User: The target is the DauR-like helix-turn-helix domain-containing protein, a transcriptional regulator from Dermacoccaceae, and the binder is an 84-residue minibinder.

Target: MSESSSRLEDALSELLERVGGVVVSDPQPDDVPITFDGSTIHVRVPAAEHDLSDGLSRLIQSVETELGAPLSSLPRAQKQHAVRLLEERGAFEMRRSAETVAEAMNLSRFTIYNYLNRMRESS

Starting binder: SEEEKEEALEELEEEINAILKRYRDKPIGRLMLLLFRREGVEPLKRSLKKFIKMMAEKGEDEEGYRMAIALLEIIRRYERVKAQ

Co-folded model of the target and the binder:
């Protein structure tokens, strides 16, 4: 462990904490290598277990097929409509589904929650 | 109106996402994209400032440095719209 890698860890400490990443000394193939100034640290992020499931992927694909475009390319009103369709089909009962849908739409999960809250208030 | 404000904020989120996606071939870019999607603009802003400071000291990733500056400019617009 070098002084340069310790500085890298310190500079990234909040980033790693918030994404659930930990610096590991025994890297595995799925770990994320970060290299700076000749130093490399390896970071383990548990997001792979929270990524798209087959069921959620199929629901997203079915809505994209129905609306005729990728979720990322939809106008705002159509993104809100897509979230309604996904909610009706049970997508948001799955773990970390809001994060996955936000990724598909190029938005934050907080914006997805805002859409869901508005639908529930206006129905 | 509140609806126009929300639409403007969402457009700025899309711009942030697009820039981070272009930088995702670097591991730092991947992590910053994940941070933004999970935690929003304010933690991303803090991480970008630390990244910029590191890059300014060593100069190893000029493209990443320029993109981090561009992101902070978009974040300033986001904060201005949000404060309206």
């Amino acid at each position: 462990m070098s002084e340069s890698s310790s500085r890298l860890e310190d500079a990234l400490s909040e980033l790693l904490e918030r994404v659930g990443g930990v610096v590991v000394s025994d890297p595995q193939p799925d770990d994320v290598p970060i290299t700076f100034d000749g130093s490399t640290i390896h970071v383990r992020v548990p997001a792979a277990e929270h990524d798209l499931s087959d069921g959620l992927s199929r629901l997203i694909q079915s809505v994209e097929t129905e609306l005729g475009a990728p979720l990322s390319s939809l106008p705002r009103a159509q993104k809100q409509h897509a979230v309604r369709l996904l909610e009706e089909r049970g997508a948001f009962e799955m773990r970390r589904s809001a994060e996955t849908v936000a990724e598909a739409m190029n938005l934050s999960r907080f914006t997805i929650y805002n859409y869901l809250n508005r639908m529930r208030e206006s129905s | 109106s509140e609806e126009e404000k929300e639409e403007a904020l969402e457009e700025l989120e899309e711009e942030i996402n697009a820039i981070l996606k272009r930088y995702r071939d670097k591991p730092i870019g991947r992590l910053m994209l994940l941070l933004f999607r999970r935690e929003g603009v304010e933690p991303l802003k803090r991480s970008l400032k630390k990244f910029i400071k590191m890059m300014a000291e060593k100069g190893e990733d000029e493209e990443g440095y320029r993109m981090a500056i561009a992101l902070l400019e978009i974040i300033r617009r986001y904060e201005r719209v949000k404060a309206q």

What is the site like?

Advisor: Binder helix 1 meets a polar surface including target Arg76, Asn106 and Ser108. Helices 2 and 3 face a greasier patch around target Leu15, Val19 and Ile34, bordered by charges. All structures and changes in binding here are computed, not measured.

User: Does predicted binding rise after p.Glu13Met in the binder?

Advisor: No, it falls. Glu13 hydrogen-bonds to target Ser108 and Thr111, which methionine's side chain is poorly equipped to do. The mutant cannot be placed reliably.

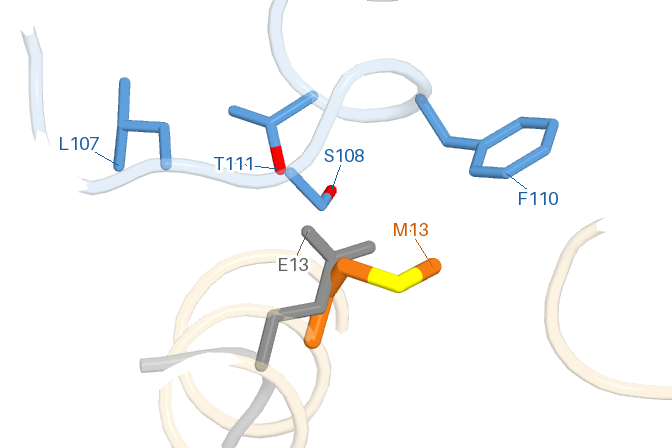
p.Glu13Met near target Ser108 and Thr111, with the old side chain gray, the new one orange and target residues blue. Each close-up shows one of several predicted models, with close polar atoms joined by dashes; the text goes by what most predictions agree on, which may be fewer bonds.

User: Is the mutant with p.Arg30Glu, p.Glu39Pro and p.Arg46Lys predicted to bind less well than the incumbent, the best design so far?

Advisor: Yes, far less well, with no dependable pose. Arg30 only grazes the target, but Glu39 pairs with target Arg18, and Arg46 with target Glu14. Proline removes a charge and may distort helix 2, though it isn't tested alone.

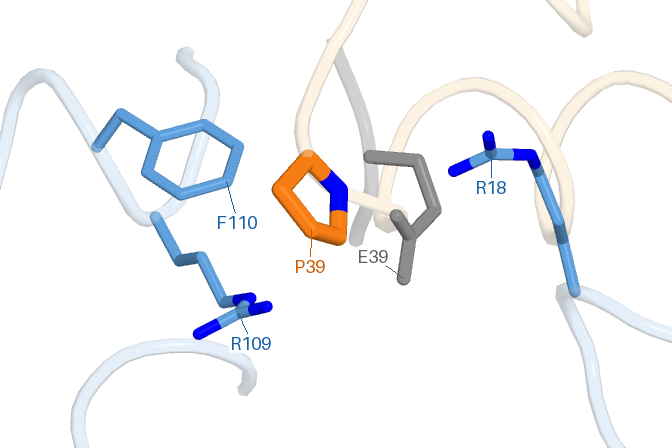
p.Glu39Pro overlaid on the earlier pose, near target Arg18 and Arg109.

User: Should p.Glu6Gln bind more or less avidly?

Advisor: About equally, by prediction. Glu6's salt bridges to target Arg76 and Arg118 give way to faint contact, so this pairing seems dispensable.

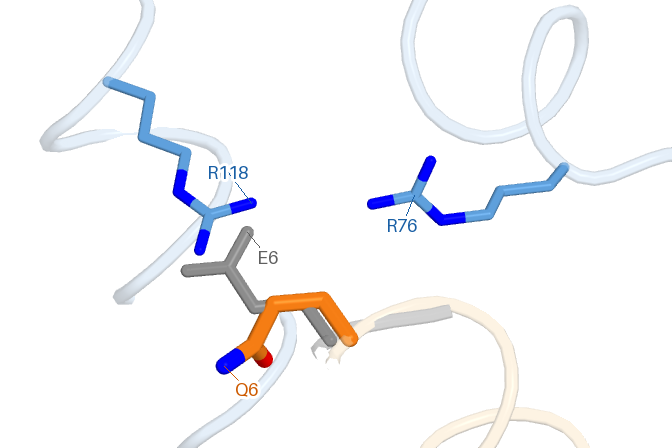
p.Glu6Gln beside target Arg76 and Arg118.

User: Is p.Glu13Thr a stronger binder in the model?

Advisor: No, weaker, and its placement is uncertain. Threonine can hydrogen-bond but is short and uncharged. Together with methionine, this suggests that target Ser108 and Thr111 favor a long-reaching carboxylate.

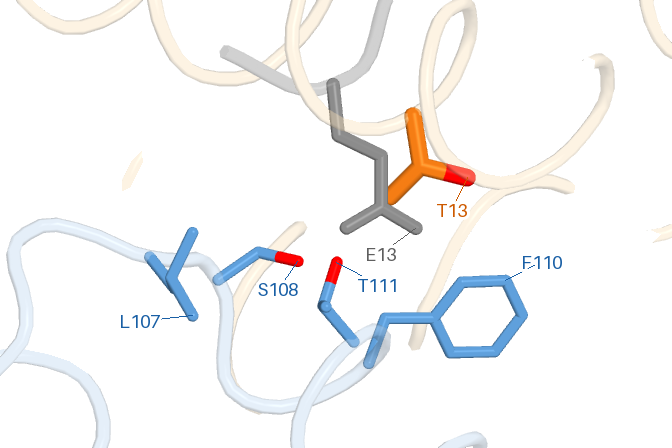
p.Glu13Thr beside target Ser108 and Thr111.

User: What happens to predicted affinity with p.Asn17Val?

Advisor: It rises, making this the incumbent. On helix 1, valine gives up a hydrogen bond to the backbone of target Asn106 but still rests against that residue. Binder Leu31 and Phe36 gain contact with target Val32 and Ser108, respectively. A compact nonpolar group may simply seat better.

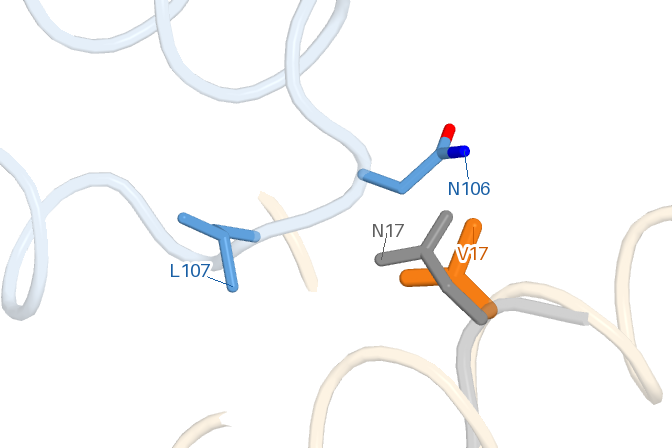
p.Asn17Val beside target Asn106 and Leu107.

User: Does computed binding rise after p.Glu3Ala with p.Arg46Tyr?

Advisor: No, it falls. Glu3 loses its salt bridge to target Arg76, while Tyr46 leans on target Glu14 without arginine's charge pairing. Either loss could matter.

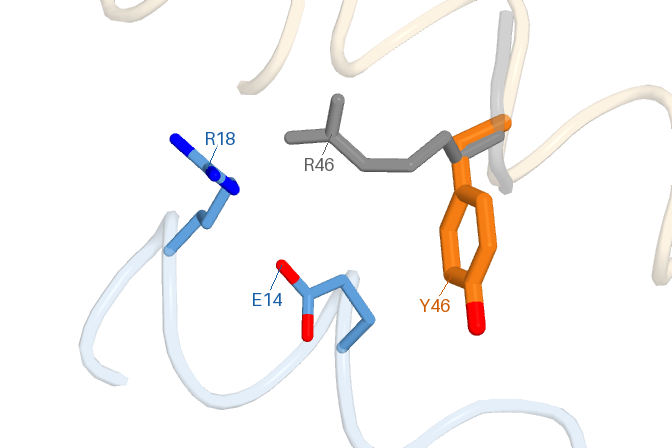
p.Arg46Tyr beside target Glu14 and Arg18.

User: Is the mutant with p.Glu10Ala, p.Ile28Lys and p.Ser47Phe expected to bind less well?

Advisor: Yes, less well. Alanine forfeits Glu10's salt bridge to target Arg76 and hydrogen bond to Tyr115. Position 28 moves from target Leu12 to Ile34, while Phe47 touches target Leu12 as well as Leu15. Losing Glu10 is a plausible cause, but the effects are entangled.

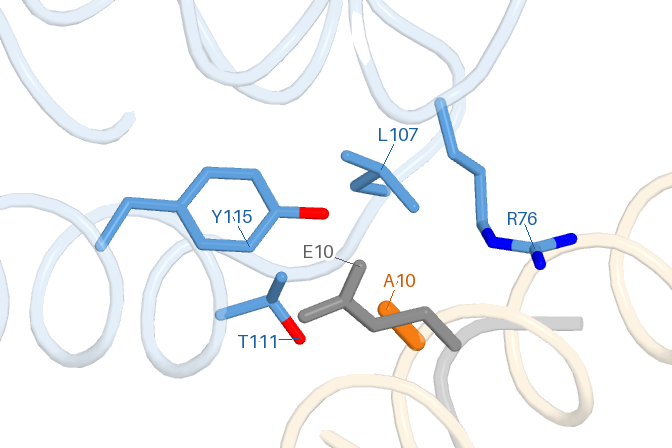
p.Glu10Ala beside target Arg76, Thr111 and Tyr115.

User: Does p.Arg38Asp bind more or less avidly in the model?

Advisor: More avidly, and it is carried forward. This helix 2 position keeps its backbone hydrogen bond to target Arg109 and no longer sets a positive charge by target Arg96. Binder Arg37 also gains contact with target Glu99. That may outweigh losing Arg38's bonds to target Val19 and Glu99, although aspartate now sits near Glu99's like charge.

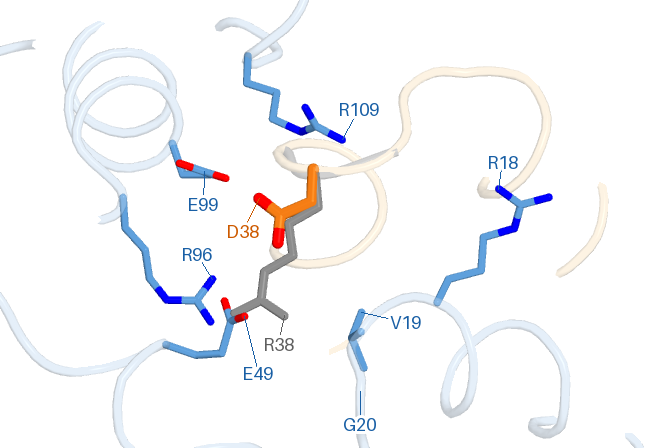
p.Arg38Asp among target Val19, Arg96, Glu99 and Arg109.

User: Is p.Leu34Glu predicted to be a stronger binder?

Advisor: No, weaker. Both side chains only brush target Val19, so direct contacts explain little. A charge may be unwelcome by this nonpolar patch, and binder Glu39 loses a salt bridge to target Arg109.

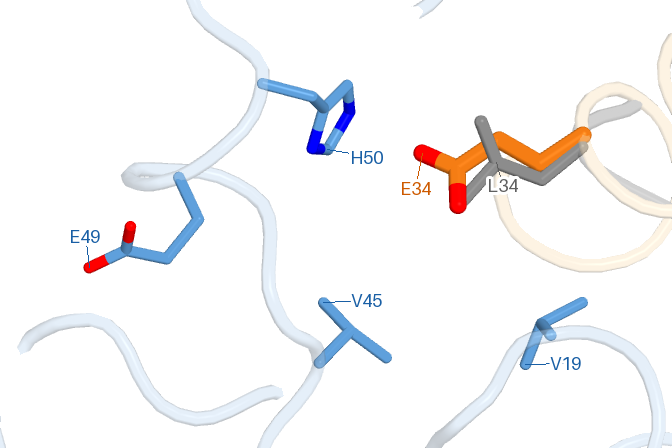
p.Leu34Glu near target Val19 and Val45.

User: What happens to modelled affinity with p.Glu3Met, p.Glu13Pro and p.Glu39Gln?

Advisor: It falls sharply, and no trustworthy pose emerges. Glu3 and Glu39 both pair with target arginines, and Glu13 bonds to target Ser108 and Thr111. All three carboxylates go at once, and proline may also bend helix 1.

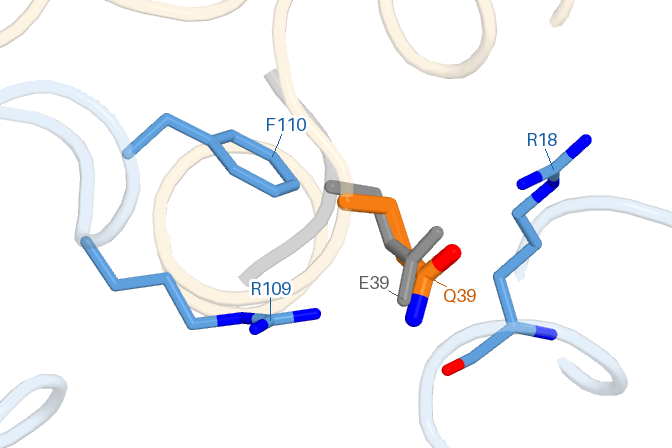
p.Glu39Gln superimposed on the earlier pose, near target Arg18 and Arg109.

User: Does predicted binding rise after p.Ser47Phe with p.Lys50Asp?

Advisor: Yes, and both helix 3 mutations are kept. The binder shifts: position 47 moves from target Leu15 to Ile34, and binder Arg30 meets target Val45. Position 50 makes only light contact before and after. An aromatic ring plausibly suits the greasy patch, but Phe47 also appeared in a weaker mutant, so the credit stays with the pair.

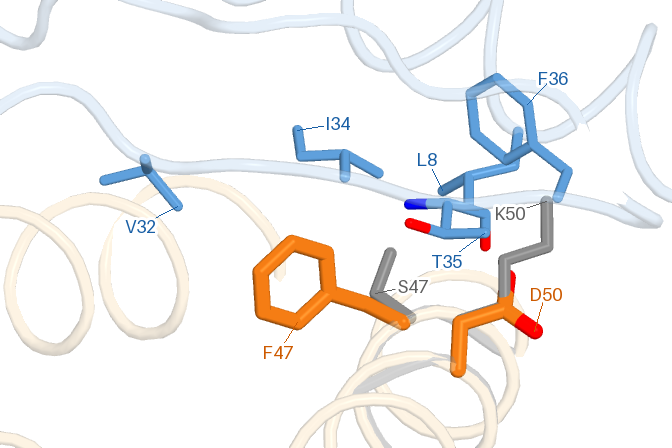
p.Ser47Phe and p.Lys50Asp near target Ile34, Thr35 and Phe36, with the old binder laid onto the new pose.

User: Is p.Pro27Val expected to bind less well than the incumbent?

Advisor: Yes, far less well. Pro27 lies against target Asp30, whereas valine meets target Val32. Binder Arg30 loses its hold on target Val45 and the backbone of Pro46 and Ala47. Proline's rigidity may position this end of helix 2.

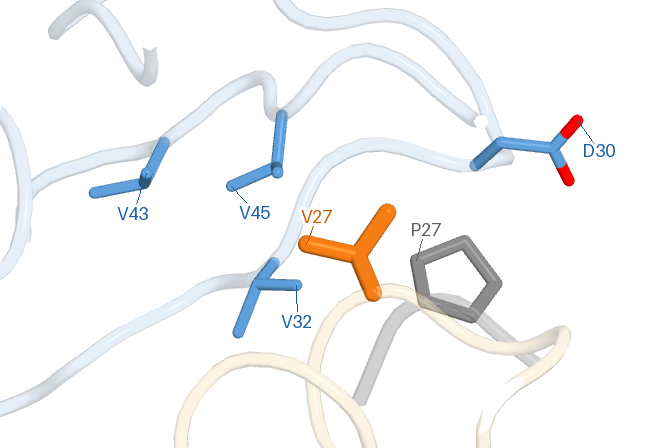
p.Pro27Val beside target Asp30, Val32 and Val45.

User: Should p.Leu35Tyr bind more or less avidly?

Advisor: Much less avidly, by prediction. Leucine nestles against target Leu12 and Leu15, while tyrosine trades Leu12 for Arg18. Binder Arg30 and Leu31 both lose target Val45, suggesting that the ring is too bulky.

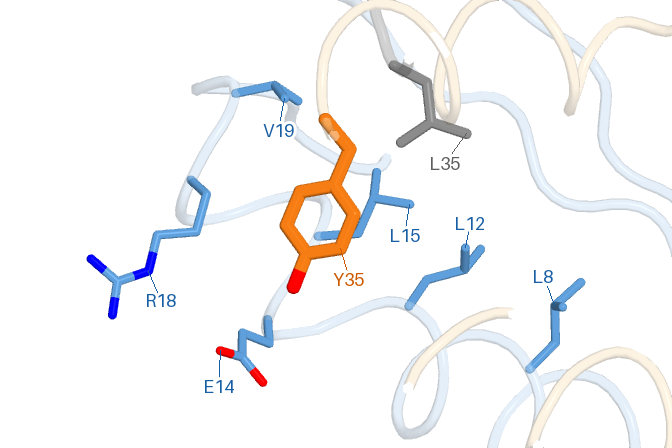
p.Leu35Tyr among target Leu12, Leu15 and Arg18.

User: Is the mutant with p.Glu14Ser, p.Pro43Ile and p.Ala56Arg a stronger binder in the model?

Advisor: Yes, stronger, and all three are kept. Ser14 replaces a salt bridge to target Lys79 with a hydrogen bond and also bonds to the backbone of target Asn106. A small residue may let helix 1 settle closer. Position 43 remains marginal and 56 makes no lasting contact, though no mutation is isolated.

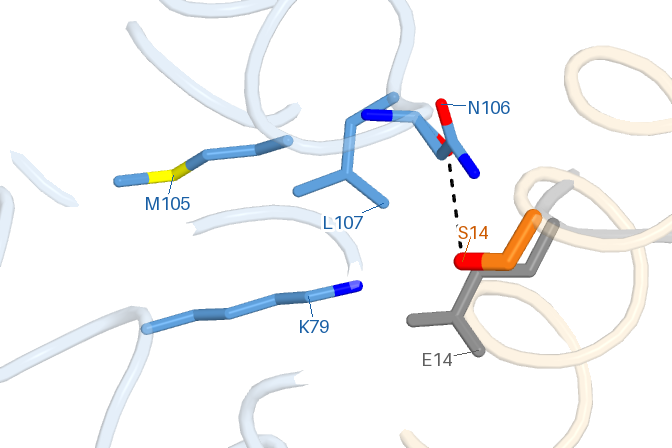
p.Glu14Ser beside target Lys79 and Asn106.

User: What happens to predicted affinity with p.Val17Ile, p.Asp38Arg and p.Asp50Lys?

Advisor: It drops steeply, and the pose shifts. Ile17 adds contact with target Leu107, but binder Ser14 loses its bond to target Lys79. Arg38 regains target Glu99 but turns the incumbent's salt bridge with Arg96 into a like-charge encounter. Lys50 gives up Asp50's contact with target Phe36.

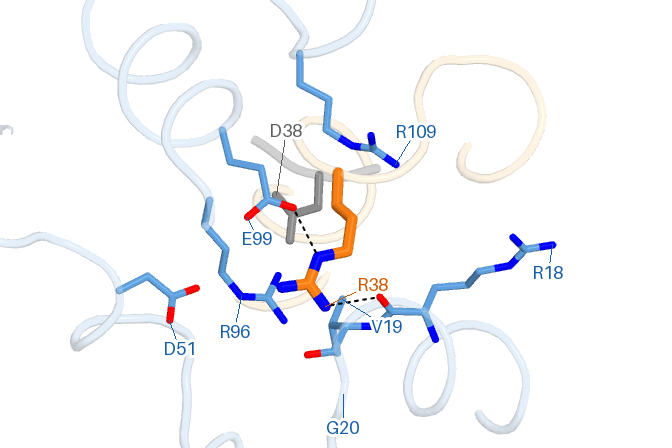
p.Asp38Arg among target Val19, Arg96 and Glu99.

User: Does computed binding rise after p.Val17Ile alone?

Advisor: No, it falls, though less than with all three. Isoleucine reaches target Leu107 as well as Asn106, but binder Glu13 loses Leu107 and Ser14 again loses target Lys79. The extra carbon probably crowds its neighbors.

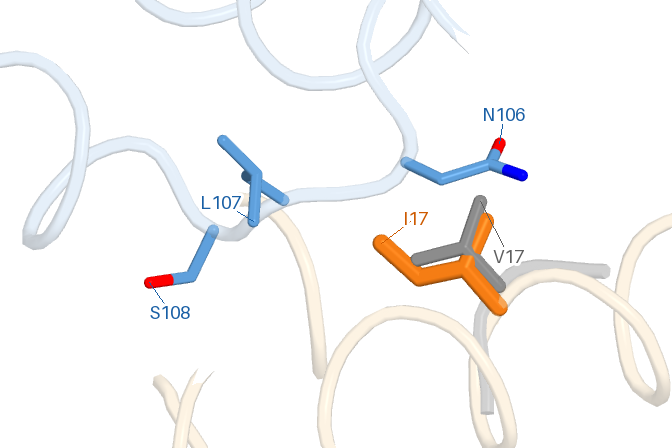
p.Val17Ile beside target Asn106 and Leu107.

User: Is p.Arg37Glu predicted to bind less well?

Advisor: Yes, far less well. Arg37 lies against target Glu99 and Glu103, forming a salt bridge with the latter. Glutamate retains only a backbone hydrogen bond to target Arg109. This acidic spot appears to need a positive partner, despite target Arg96 nearby.

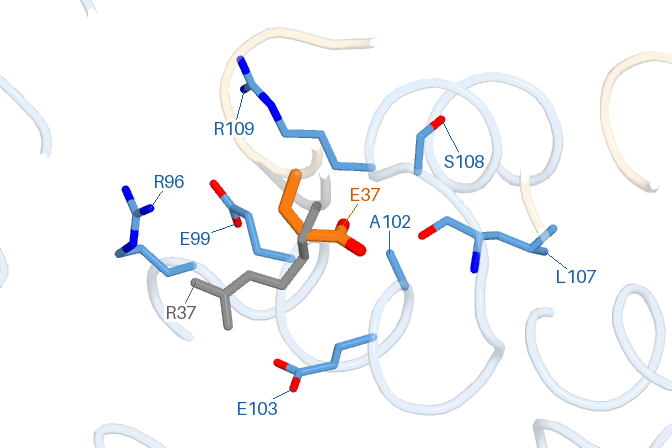
p.Arg37Glu beside target Glu99, Glu103 and Arg109.

User: Does the mutant with p.Ser14Gln, p.Asp38Arg and p.Asp50Lys bind more or less avidly in the model?

Advisor: Much less avidly, in a shifted pose. Gln14 keeps target Lys79 but loses the backbone bonds to Asn106, and Lys50 leaves target Phe36. Arg38 pairs with target Glu49 and Glu99 yet again faces Arg96, so added salt bridges alone don't ensure a gain.

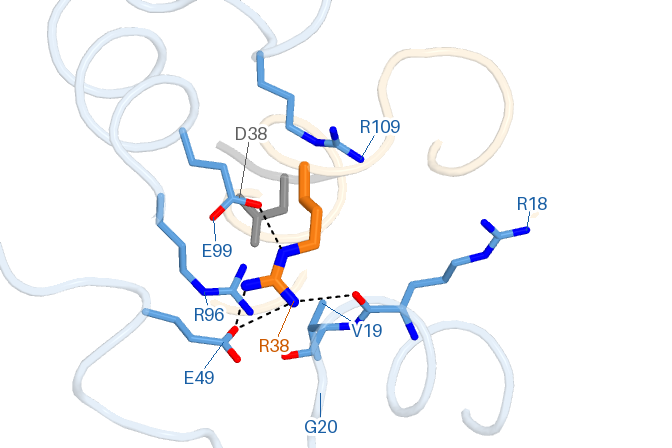
p.Asp38Arg among target Glu49, Arg96 and Glu99.

User: Is the mutant with p.Lys21Glu, p.Ile28Trp and p.Asp38Arg a stronger predicted binder?

Advisor: No, far weaker, with no reliable placement. Lys21 hydrogen-bonds to target Glu103 and Asn106, so an acid there may be repelled. Tryptophan adds bulk where Ile28 hardly meets target Val32, and Asp38's pairing with target Arg96 is removed. Their shares can't be separated.

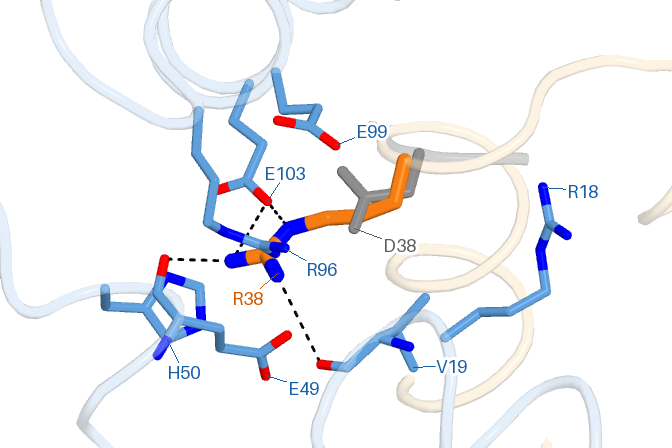
p.Asp38Arg near target Arg96, Glu99 and Glu103.

User: Which design is best overall?

Advisor: The incumbent, carrying p.Glu14Ser, p.Asn17Val, p.Arg38Asp, p.Pro43Ile, p.Ser47Phe, p.Lys50Asp and p.Ala56Arg. It is predicted to bind far better than the start, with a confidently modelled interface.

Its sequence: SEEEKEEALEELESEIVAILKRYRDKPIGRLMLLLFRDEGVEILKRFLKDFIKMMREKGEDEEGYRMAIALLEIIRRYERVKAQ

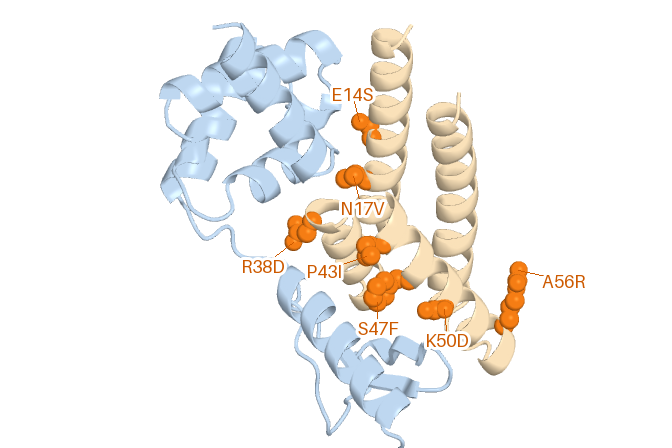
The final complex, with the target pale blue, the binder pale orange and side chains that differ from the start as orange spheres.

User: What does this target want from a binder?

Advisor: On helix 1, the predictions favor glutamate at 13 for target Ser108 and Thr111, and a compact valine at 17 against target Asn106. Glu10, Ser14 and Lys21 supply further polar bonds, though each is tested only in combination. The charge at 6 seems optional.

On helix 2, they favor proline at 27, leucines at 34 and 35 by target Val19, a positive residue at 37 for target Glu103, and an acid at 38 for target Arg96. On helix 3, they favor Phe47, against target Leu12, Leu15, Leu16 and Ile34, together with Asp50 by target Phe36.

They disfavor extra bulk at 17 or 35, an acid at 34 or 37, arginine at 38, and replacing Glu13 or Pro27. New prolines within the helices also look risky, though they appear only alongside other mutations.